Designing an antibody against HU-beta

The target is HU-beta, a bacterial DNA-binding protein, with this sequence: MNQRELAWQVAKQLDYNKADVEEIIDCFLRNITTAMAAGEKVRLVGFGIFETHNRAGREGRNPQTGEKIFIPETKTPAFIAGRVLKDAVKHTPQTETPPLS

The binder is an antibody Fv, which starts as: VH: EVQLQESGPSLVKPSQTLSLTCSVTGDSVSRQLWSWIRKFPGNKLEYMGYIIIRGITRYHPSLKSRISITRDTSKNQYYLQLNSVTTEDTATYYCARQLLDYWGQGTSVTVSS VL: DIVLTQSPATLSVTPGDSVSLSCRASQSVDFLLHWYQQKSHESPRLLIKYISTRASGIPSRFSGSGSGTDFTLSINSVETEDFGMYFCQQDRQQIGTFGGGTKLEIK

Co-folded model of the target and the binder:
Amino acid sequence: MNQRELAWQVAKQLDYNKADVEEIIDCFLRNITTAMAAGEKVRLVGFGIFETHNRAGREGRNPQTGEKIFIPETKTPAFIAGRVLKDAVKHTPQTETPPLS
Amino acid sequence: EVQLQESGPSLVKPSQTLSLTCSVTGDSVSRQLWSWIRKFPGNKLEYMGYIIIRGITRYHPSLKSRISITRDTSKNQYYLQLNSVTTEDTATYYCARQLLDYWGQGTSVTVSS
Amino acid sequence: DIVLTQSPATLSVTPGDSVSLSCRASQSVDFLLHWYQQKSHESPRLLIKYISTRASGIPSRFSGSGSGTDFTLSINSVETEDFGMYFCQQDRQQIGTFGGGTKLEIK
Repeated sequence: MNQRELAWQVAKQLDYNKADVEEIIDCFLRNITTAMAAGEKVRLVGFGIFETHNRAGREGRNPQTGEKIFIPETKTPAFIAGRVLKDAVKHTPQTETPPLS
Repeated sequence: EVQLQESGPSLVKPSQTLSLTCSVTGDSVSRQLWSWIRKFPGNKLEYMGYIIIRGITRYHPSLKSRISITRDTSKNQYYLQLNSVTTEDTATYYCARQLLDYWGQGTSVTVSS
Repeated sequence: DIVLTQSPATLSVTPGDSVSLSCRASQSVDFLLHWYQQKSHESPRLLIKYISTRASGIPSRFSGSGSGTDFTLSINSVETEDFGMYFCQQDRQQIGTFGGGTKLEIK
């Protein structure tokens, strides 16, 4: 399911205009991006938390020379699922596919 | 996990009202779009109407004058009422969830004297 | 009112054959076209949503394609469990309509 399909599904369920819902979802995602870029967490009750993780600077190697180099601090976006979402996924109907061992 | 089951009479006389119940488990009647569909003899499917999250109903134009879809959140059920039935309303009636991804088993209704 | 025309009305095949079922809309339905299977004495089952997205639990031998007014359901290597009725449905209108169906039967 892509974003356009999701928007249409929401629009149908609420009896709203599809284009308006597309705009709302786009704006919603843009606001999450902006907040995370500013270092804020976005907490959606009953769903999860969008946050930024800092990775400390670390030692690496120059692939051309093999010499030690410093890899600077980076910021990585992350999503931490809430309990309600985790529980819902556990009850997904099984397809009788063998588990990966 | 989501299950739907139709219940109601299998025989209704012409001019009477057909009343059907859909019992839902594994999902909430108030949090989804819920539909009634019927299949006529000869394999023709008709989307009769639906009720949405906000309780607004939408009906097939040919049925607007005699159809009603309602719900009872406390029982987790929704209902079809079709007034002034004729033999042309003889069909198998299905309840279904949005995008019609879950269907009840269907209930056969015959309209006959 | 959008009319969906399915062809052929009946398709007789041997298991292992690959087949294509056609659905034509009288006007554009955008991406709002879905496919259902109904076997004898069973309720309909959603196969494909939004032209090409397989529903949960649907085998990869089923695929959908098309755009606007012309749509195709493809079954690669038909299995004996695949025989039955296939319906397309448009969801562009507030109350969507179904096609007349294609019966897939054993030759």

The site is a helical stretch of the target, including Arg4, Glu5, Trp8, Gln9, Lys12, Gln13 and Leu14, with nearby loop residues such as Asp15 and Tyr16. Unprefixed residues are the target's, while H: and L: mark the binder's heavy and light chains, each numbered sequentially. Every structure and binding change here is a computational prediction, not an observation. Each variant is compared with the parent sequence, the best design up to that point.

Q: What do aspartate in place of L:Tyr50 and glycine in place of L:Asp91 do to complex formation?

A: It is predicted to be strongly disfavoured. The tyrosine lay against Glu5 and Trp8, and L:Asp91 formed a salt bridge with Lys12. The variant has no reliable pose, but a carboxylate replacing a ring beside acidic Glu5 is a plausible liability.

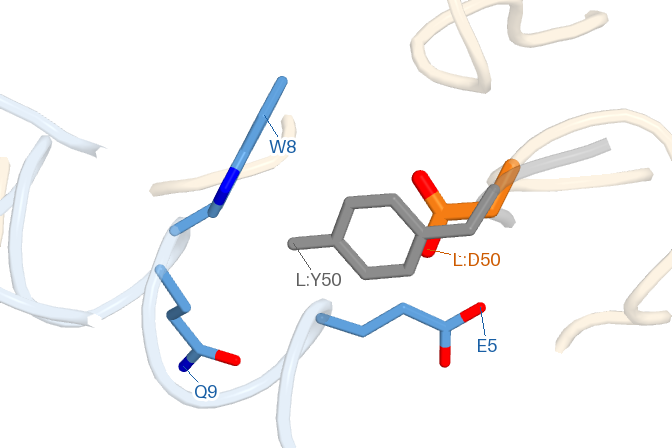
Aspartate in place of L:Tyr50 near Glu5, Trp8 and Gln9, with the old side chain gray, the new orange and target residues blue. Throughout, dashed lines are the polar contacts of just the one model drawn; the text goes by what most predictions agree on, which may be fewer bonds.

Q: How would binding shift with aspartate in place of H:Leu33 and arginine in place of L:Tyr50?

A: It would likely weaken sharply. The leucine rested on Lys12. Both new charges look complementary, to Lys12 and Glu5, yet no convincing complex emerges. Perhaps charge cannot replace the lost packing.

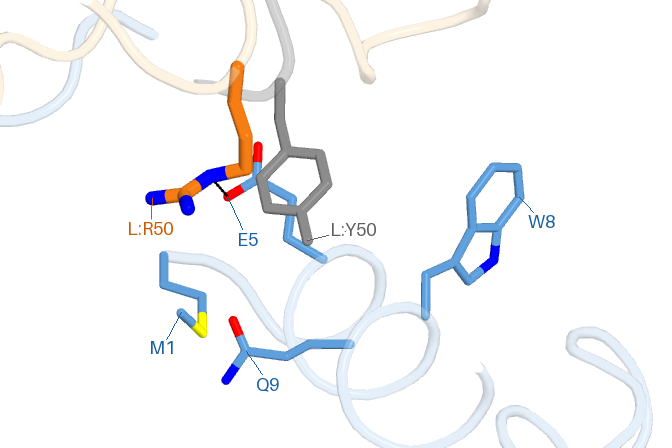
Arginine in place of L:Tyr50, near Glu5, Trp8 and Gln9.

Q: Is a variant with tryptophan in place of L:Phe31 and tyrosine in place of L:Asp91 worse than the parent sequence?

A: Yes, it is predicted to be far worse. The phenylalanine touched Arg4, Glu5 and Trp8. Both swaps add bulk, so crowding is possible, though the pose is too uncertain to tell.

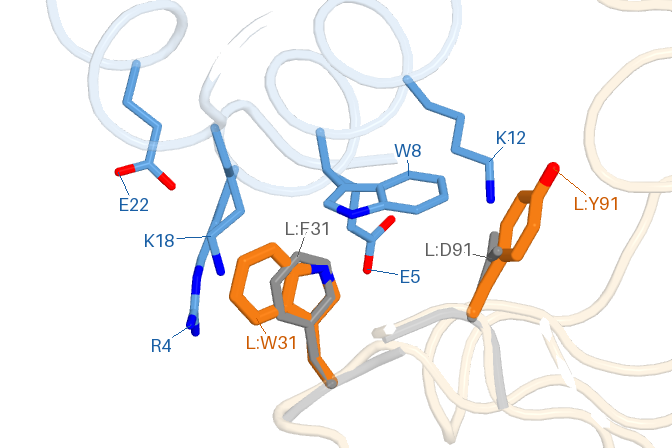
Tryptophan at L:31 and tyrosine at L:91, laid onto the parent's pose near Arg4, Trp8 and Lys12.

Q: We need to at least match the parent sequence. Do tryptophan in place of L:Leu32 and phenylalanine in place of L:Lys49 clear that bar?

A: No, the prediction falls far short. The leucine sat against Trp8, while the framework lysine only grazed Met1. No dependable pose results, and an indole may be too large for the leucine's space.

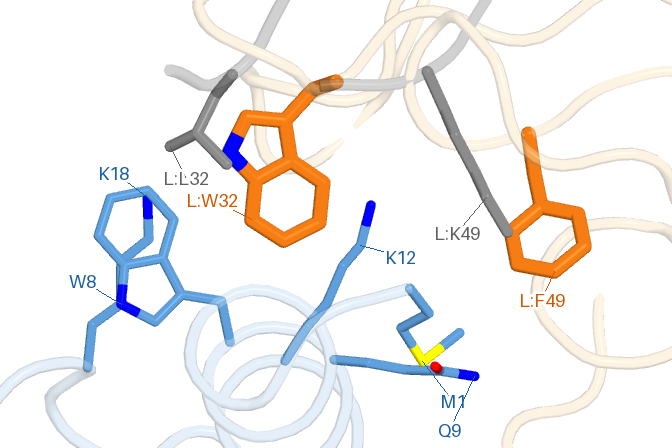
Tryptophan at L:32 and phenylalanine at L:49, near Met1 and Trp8.

Q: Do serine in place of L:Asp30 and lysine in place of L:Asp91 weaken or strengthen the association?

A: They greatly weaken it in the model, leaving the pose unresolved. L:Asp30 paired with Arg4 and Lys18, and L:Asp91 with Lys12. Removing both acids and putting a positive charge near Lys12 probably suits this basic patch poorly.

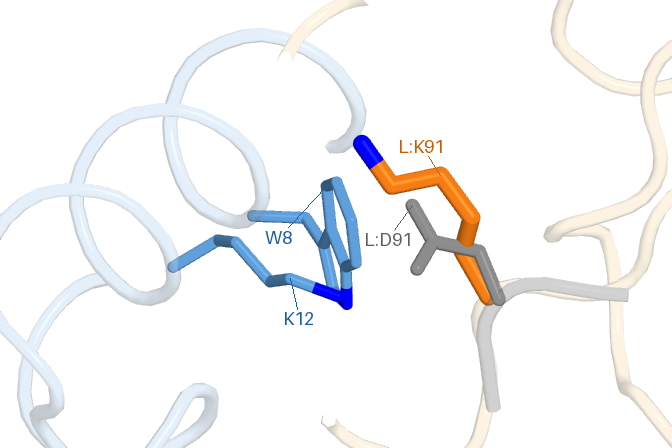
Lysine in place of L:Asp91, laid onto the parent's pose beside Trp8 and Lys12.

Q: Are asparagine in place of H:Tyr102 and tyrosine in place of L:Asp91 an improvement?

A: No, a predicted step backward, with no trustworthy pose. H:Tyr102 had no lasting target contact, so suspicion falls on the ring replacing Lys12's partner, although an indirect heavy-chain effect remains possible.

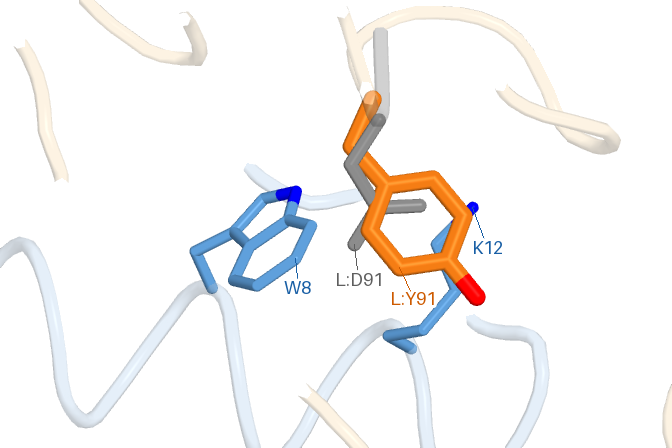
Tyrosine in place of L:Asp91, beside Trp8 and Lys12.

Q: What happens to complex formation with threonine in place of H:Gln32 and phenylalanine in place of L:Tyr50?

A: It is predicted to be favoured, and both swaps enter the parent sequence. Threonine packs against Gln13, where glutamine made a hydrogen bond. Phenylalanine keeps the contacts with Glu5 and Trp8, suggesting the hydroxyl is dispensable. Elsewhere, H:Leu99 gains contact with Trp8 and L:Asp30 loses its bridge to Arg4. Neither swap can be credited alone.

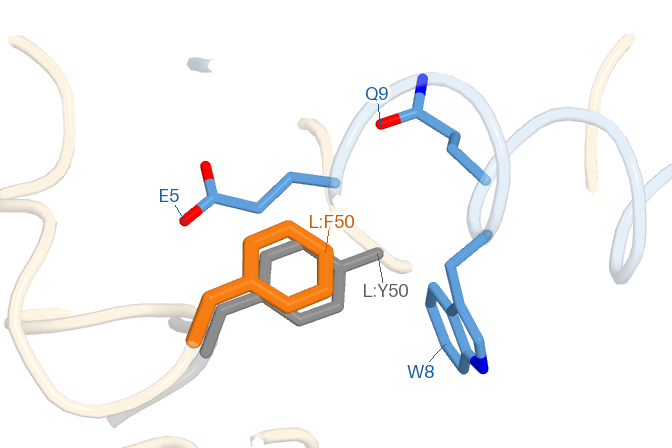
Phenylalanine in place of L:Tyr50, near Glu5, Trp8 and Gln9.

Q: How would binding respond to glutamate in place of H:Leu33 and methionine in place of L:Phe31?

A: It would probably weaken greatly, and the model settles on no clear pose. An acid again replaces the leucine on Lys12, while a flexible chain replaces the ring spanning Arg4, Glu5 and Trp8. Either could cost well-fitted packing.

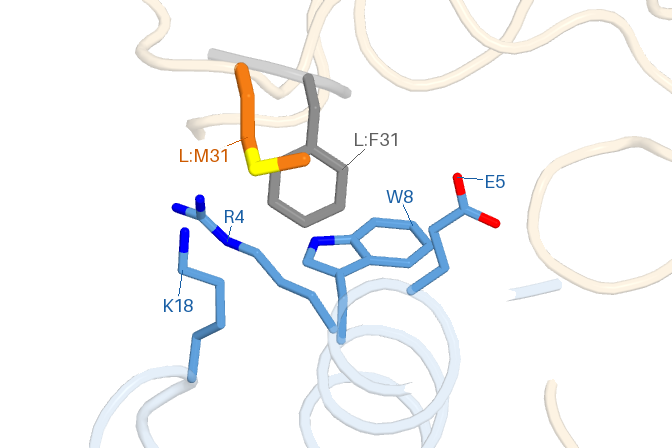
Methionine in place of L:Phe31, near Arg4, Glu5 and Trp8.

Q: Do phenylalanine in place of L:Leu32 and aspartate in place of L:Phe50 make a worse binder?

A: Yes, much worse by prediction. Both original residues touched Trp8. The variant cannot be placed reliably, but it repeats two suspect features: bulk at L:32 and charge at L:50.

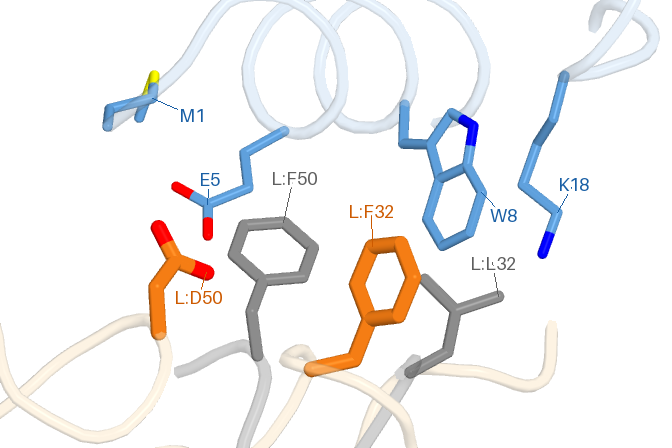
Phenylalanine at L:32 and aspartate at L:50, near Glu5 and Trp8.

Q: Does a variant with serine in place of H:Leu99 and arginine in place of L:Thr53 at least match the parent sequence?

A: No, it is expected to fall short. Arginine turns threonine's hydrogen bond to Glu5 into a salt bridge with packing, but serine gives up leucine's contacts with Trp8 and Gln9. The pose shifts, L:Asp30 trades Lys18 for Arg4, and L:Phe50 and L:Asp91 also leave Trp8. Uncovering that indole seems to outweigh the new ion pair.

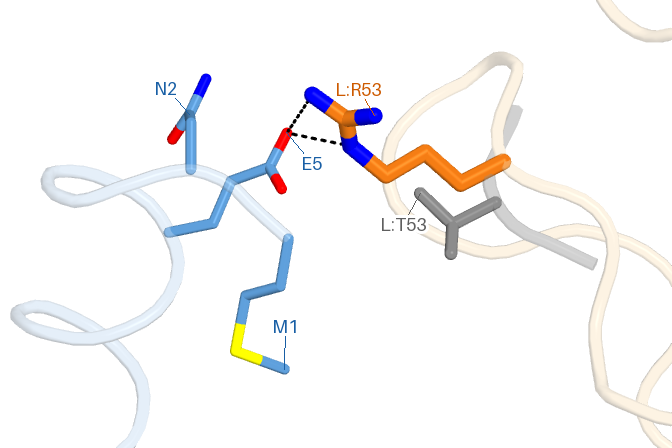
Arginine in place of L:Thr53, near Met1, Asn2 and Glu5.

Q: Do arginine in place of H:Tyr50 and tyrosine in place of L:Leu32 strengthen or weaken the association?

A: They weaken it severely in the prediction, with no credible pose. H:Tyr50 lay against Lys12, which could repel arginine, and another ring replaces the leucine beside Trp8.

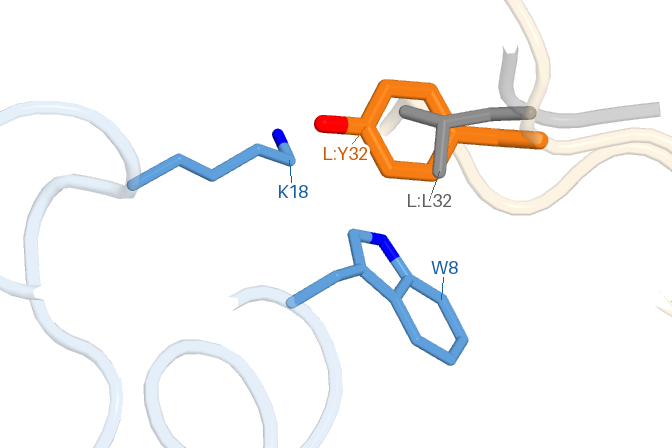
Tyrosine in place of L:Leu32, near Trp8 and Lys18.

Q: Do alanine in place of H:Leu33 and leucine in place of H:Ile56 improve on the parent sequence?

A: No, the computed result is a step backward. Alanine loses the packing on Lys12 and only brushes Gln13, while H:56 loses its faint touch on Asp15. H:Tyr50 also lets go of Lys12, and H:Ile52 of Gln13. New hydrogen bonds from H:Thr32 and H:Gln98 apparently do not compensate.

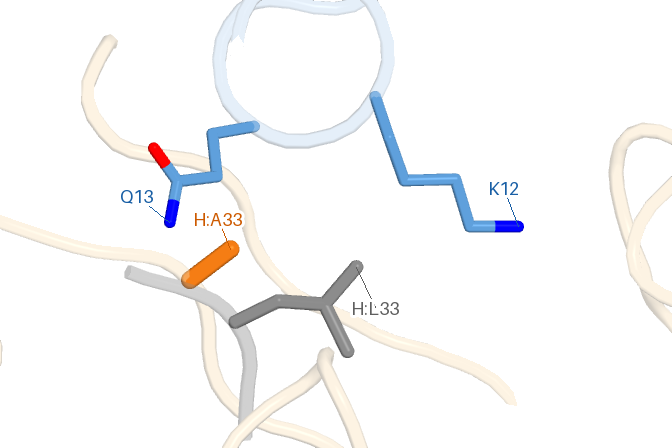
Alanine in place of H:Leu33, beside Lys12 and Gln13.

Q: How does complex formation fare with serine in place of H:Thr32 and valine in place of L:Phe50?

A: It is predicted to be heavily disfavoured, and the pose becomes uncertain. Both swaps shrink packing residues, one on Gln13 and one on Glu5 and Trp8. Being nonpolar may not suffice at L:50 without a ring's reach.

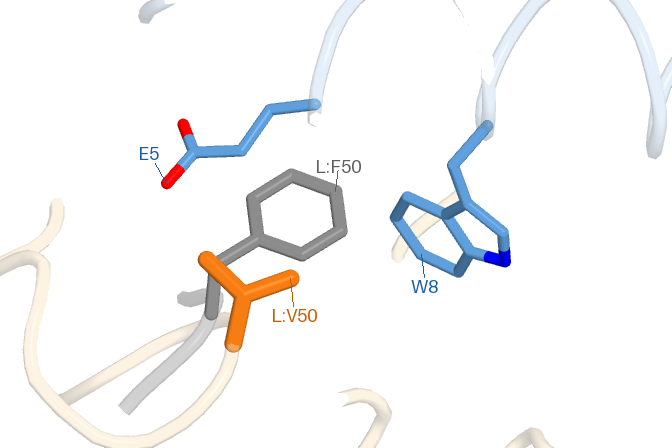
Valine in place of L:Phe50, beside Glu5 and Trp8.

Q: How would binding shift with threonine in place of H:Ile52 and leucine in place of L:Asp91?

A: It would probably strengthen, and both swaps are kept. Isoleucine packed on Gln13, Leu14 and Asp15, whereas threonine only skims Lys12, Gln13 and Asp15. Leucine keeps aspartate's contact with Trp8 but gives up the Lys12 salt bridge, and L:Asp30 loses Lys18. Meanwhile H:Thr32 hydrogen-bonds to Gln13, H:Ile53 forms a backbone-to-backbone hydrogen bond with it, and H:Arg54 packs on Leu14. The smaller threonine may let its loop settle closer, though the swaps are not tested separately.

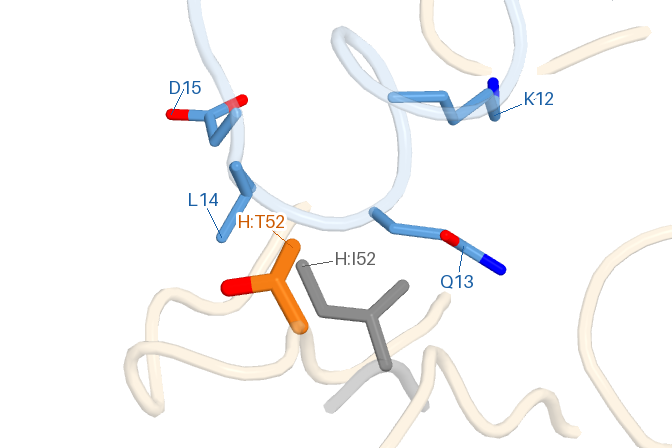
Threonine in place of H:Ile52, near Lys12, Gln13, Leu14 and Asp15.

Q: Is the binder worse with histidine in place of H:Ile53 and tryptophan in place of L:Phe31?

A: Yes, it is predicted to be far worse, with no well-defined pose. Isoleucine covered Gln13 and Leu14, where a polar ring may fit badly, and tryptophan may crowd phenylalanine's spot by Arg4, Glu5 and Trp8.

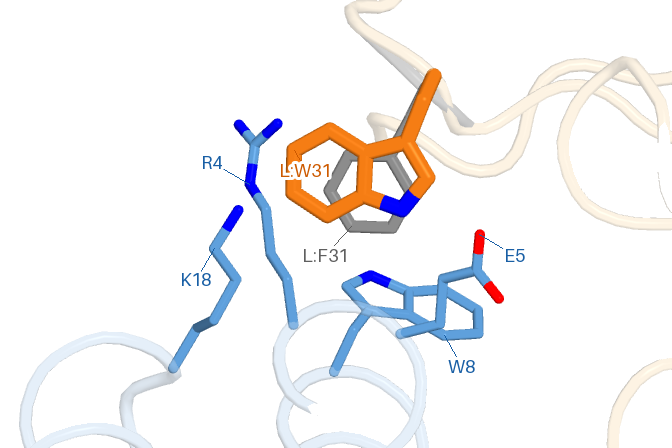
Tryptophan in place of L:Phe31, laid onto the parent's pose near Arg4, Glu5 and Trp8.

Q: Do phenylalanine in place of H:Gln98 and aspartate in place of L:Leu91 at least equal the parent sequence?

A: Yes, they are predicted to surpass it, and both are kept. Glutamine hydrogen-bonded to Gln13, whereas the ring lies across Trp8, Gln9, Lys12 and Gln13. L:Phe50 also gains contact with Gln9. The restored aspartate touches Trp8, as leucine did, without regaining its salt bridge. Broader packing is a plausible explanation, but neither swap is isolated.

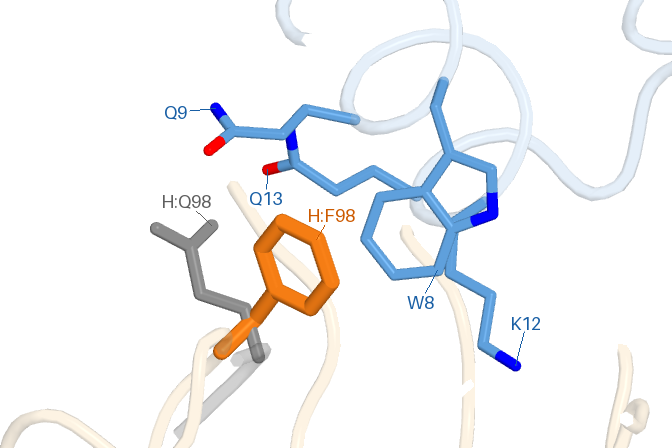
Phenylalanine in place of H:Gln98, beside Trp8, Gln9, Lys12 and Gln13.

That variant is the best overall, carrying H:Thr32, H:Thr52, H:Phe98 and L:Phe50. It is predicted to bind far better than the starting design, with moderate confidence in its modelled interface. Its sequence is: VH: EVQLQESGPSLVKPSQTLSLTCSVTGDSVSRTLWSWIRKFPGNKLEYMGYITIRGITRYHPSLKSRISITRDTSKNQYYLQLNSVTTEDTATYYCARFLLDYWGQGTSVTVSS VL: DIVLTQSPATLSVTPGDSVSLSCRASQSVDFLLHWYQQKSHESPRLLIKFISTRASGIPSRFSGSGSGTDFTLSINSVETEDFGMYFCQQDRQQIGTFGGGTKLEIK

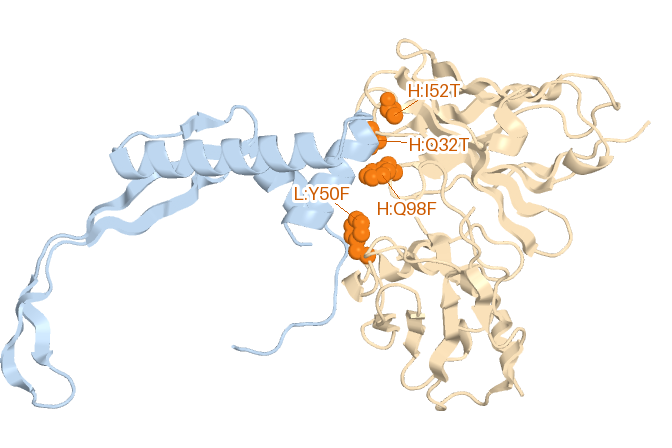
The final complex, with the target pale blue, the binder pale orange and side chains that differ from the start as orange spheres.

What does this target want? The predictions favour close packing around Trp8, with phenylalanines at L:31, L:50 and H:98 and leucines at L:32 and H:99. Lys12 is covered by H:Leu33, H:Tyr50 and H:Phe98, and hydrogen-bonds to the backbone of L:Gln94. Around Gln13 and Leu14, the favoured arrangement has small threonines at H:32 and H:52, nonpolar H:Ile53, and H:Arg54 reaching to Tyr16. Salt bridges flank this core, from L:Asp30 to Arg4 and from H:Arg58 to Asp15. At L:91, medium-sized aspartate and leucine both appear in improved designs.

Since swaps always come in pairs, the warnings are inferences. The predictions disfavour charge or a small side chain at L:50, acids or alanine at H:33, rings at L:32, tryptophan or methionine at L:31, and glycine, tyrosine or lysine at L:91. They also argue against trading contact with Trp8 for a salt bridge at the edge.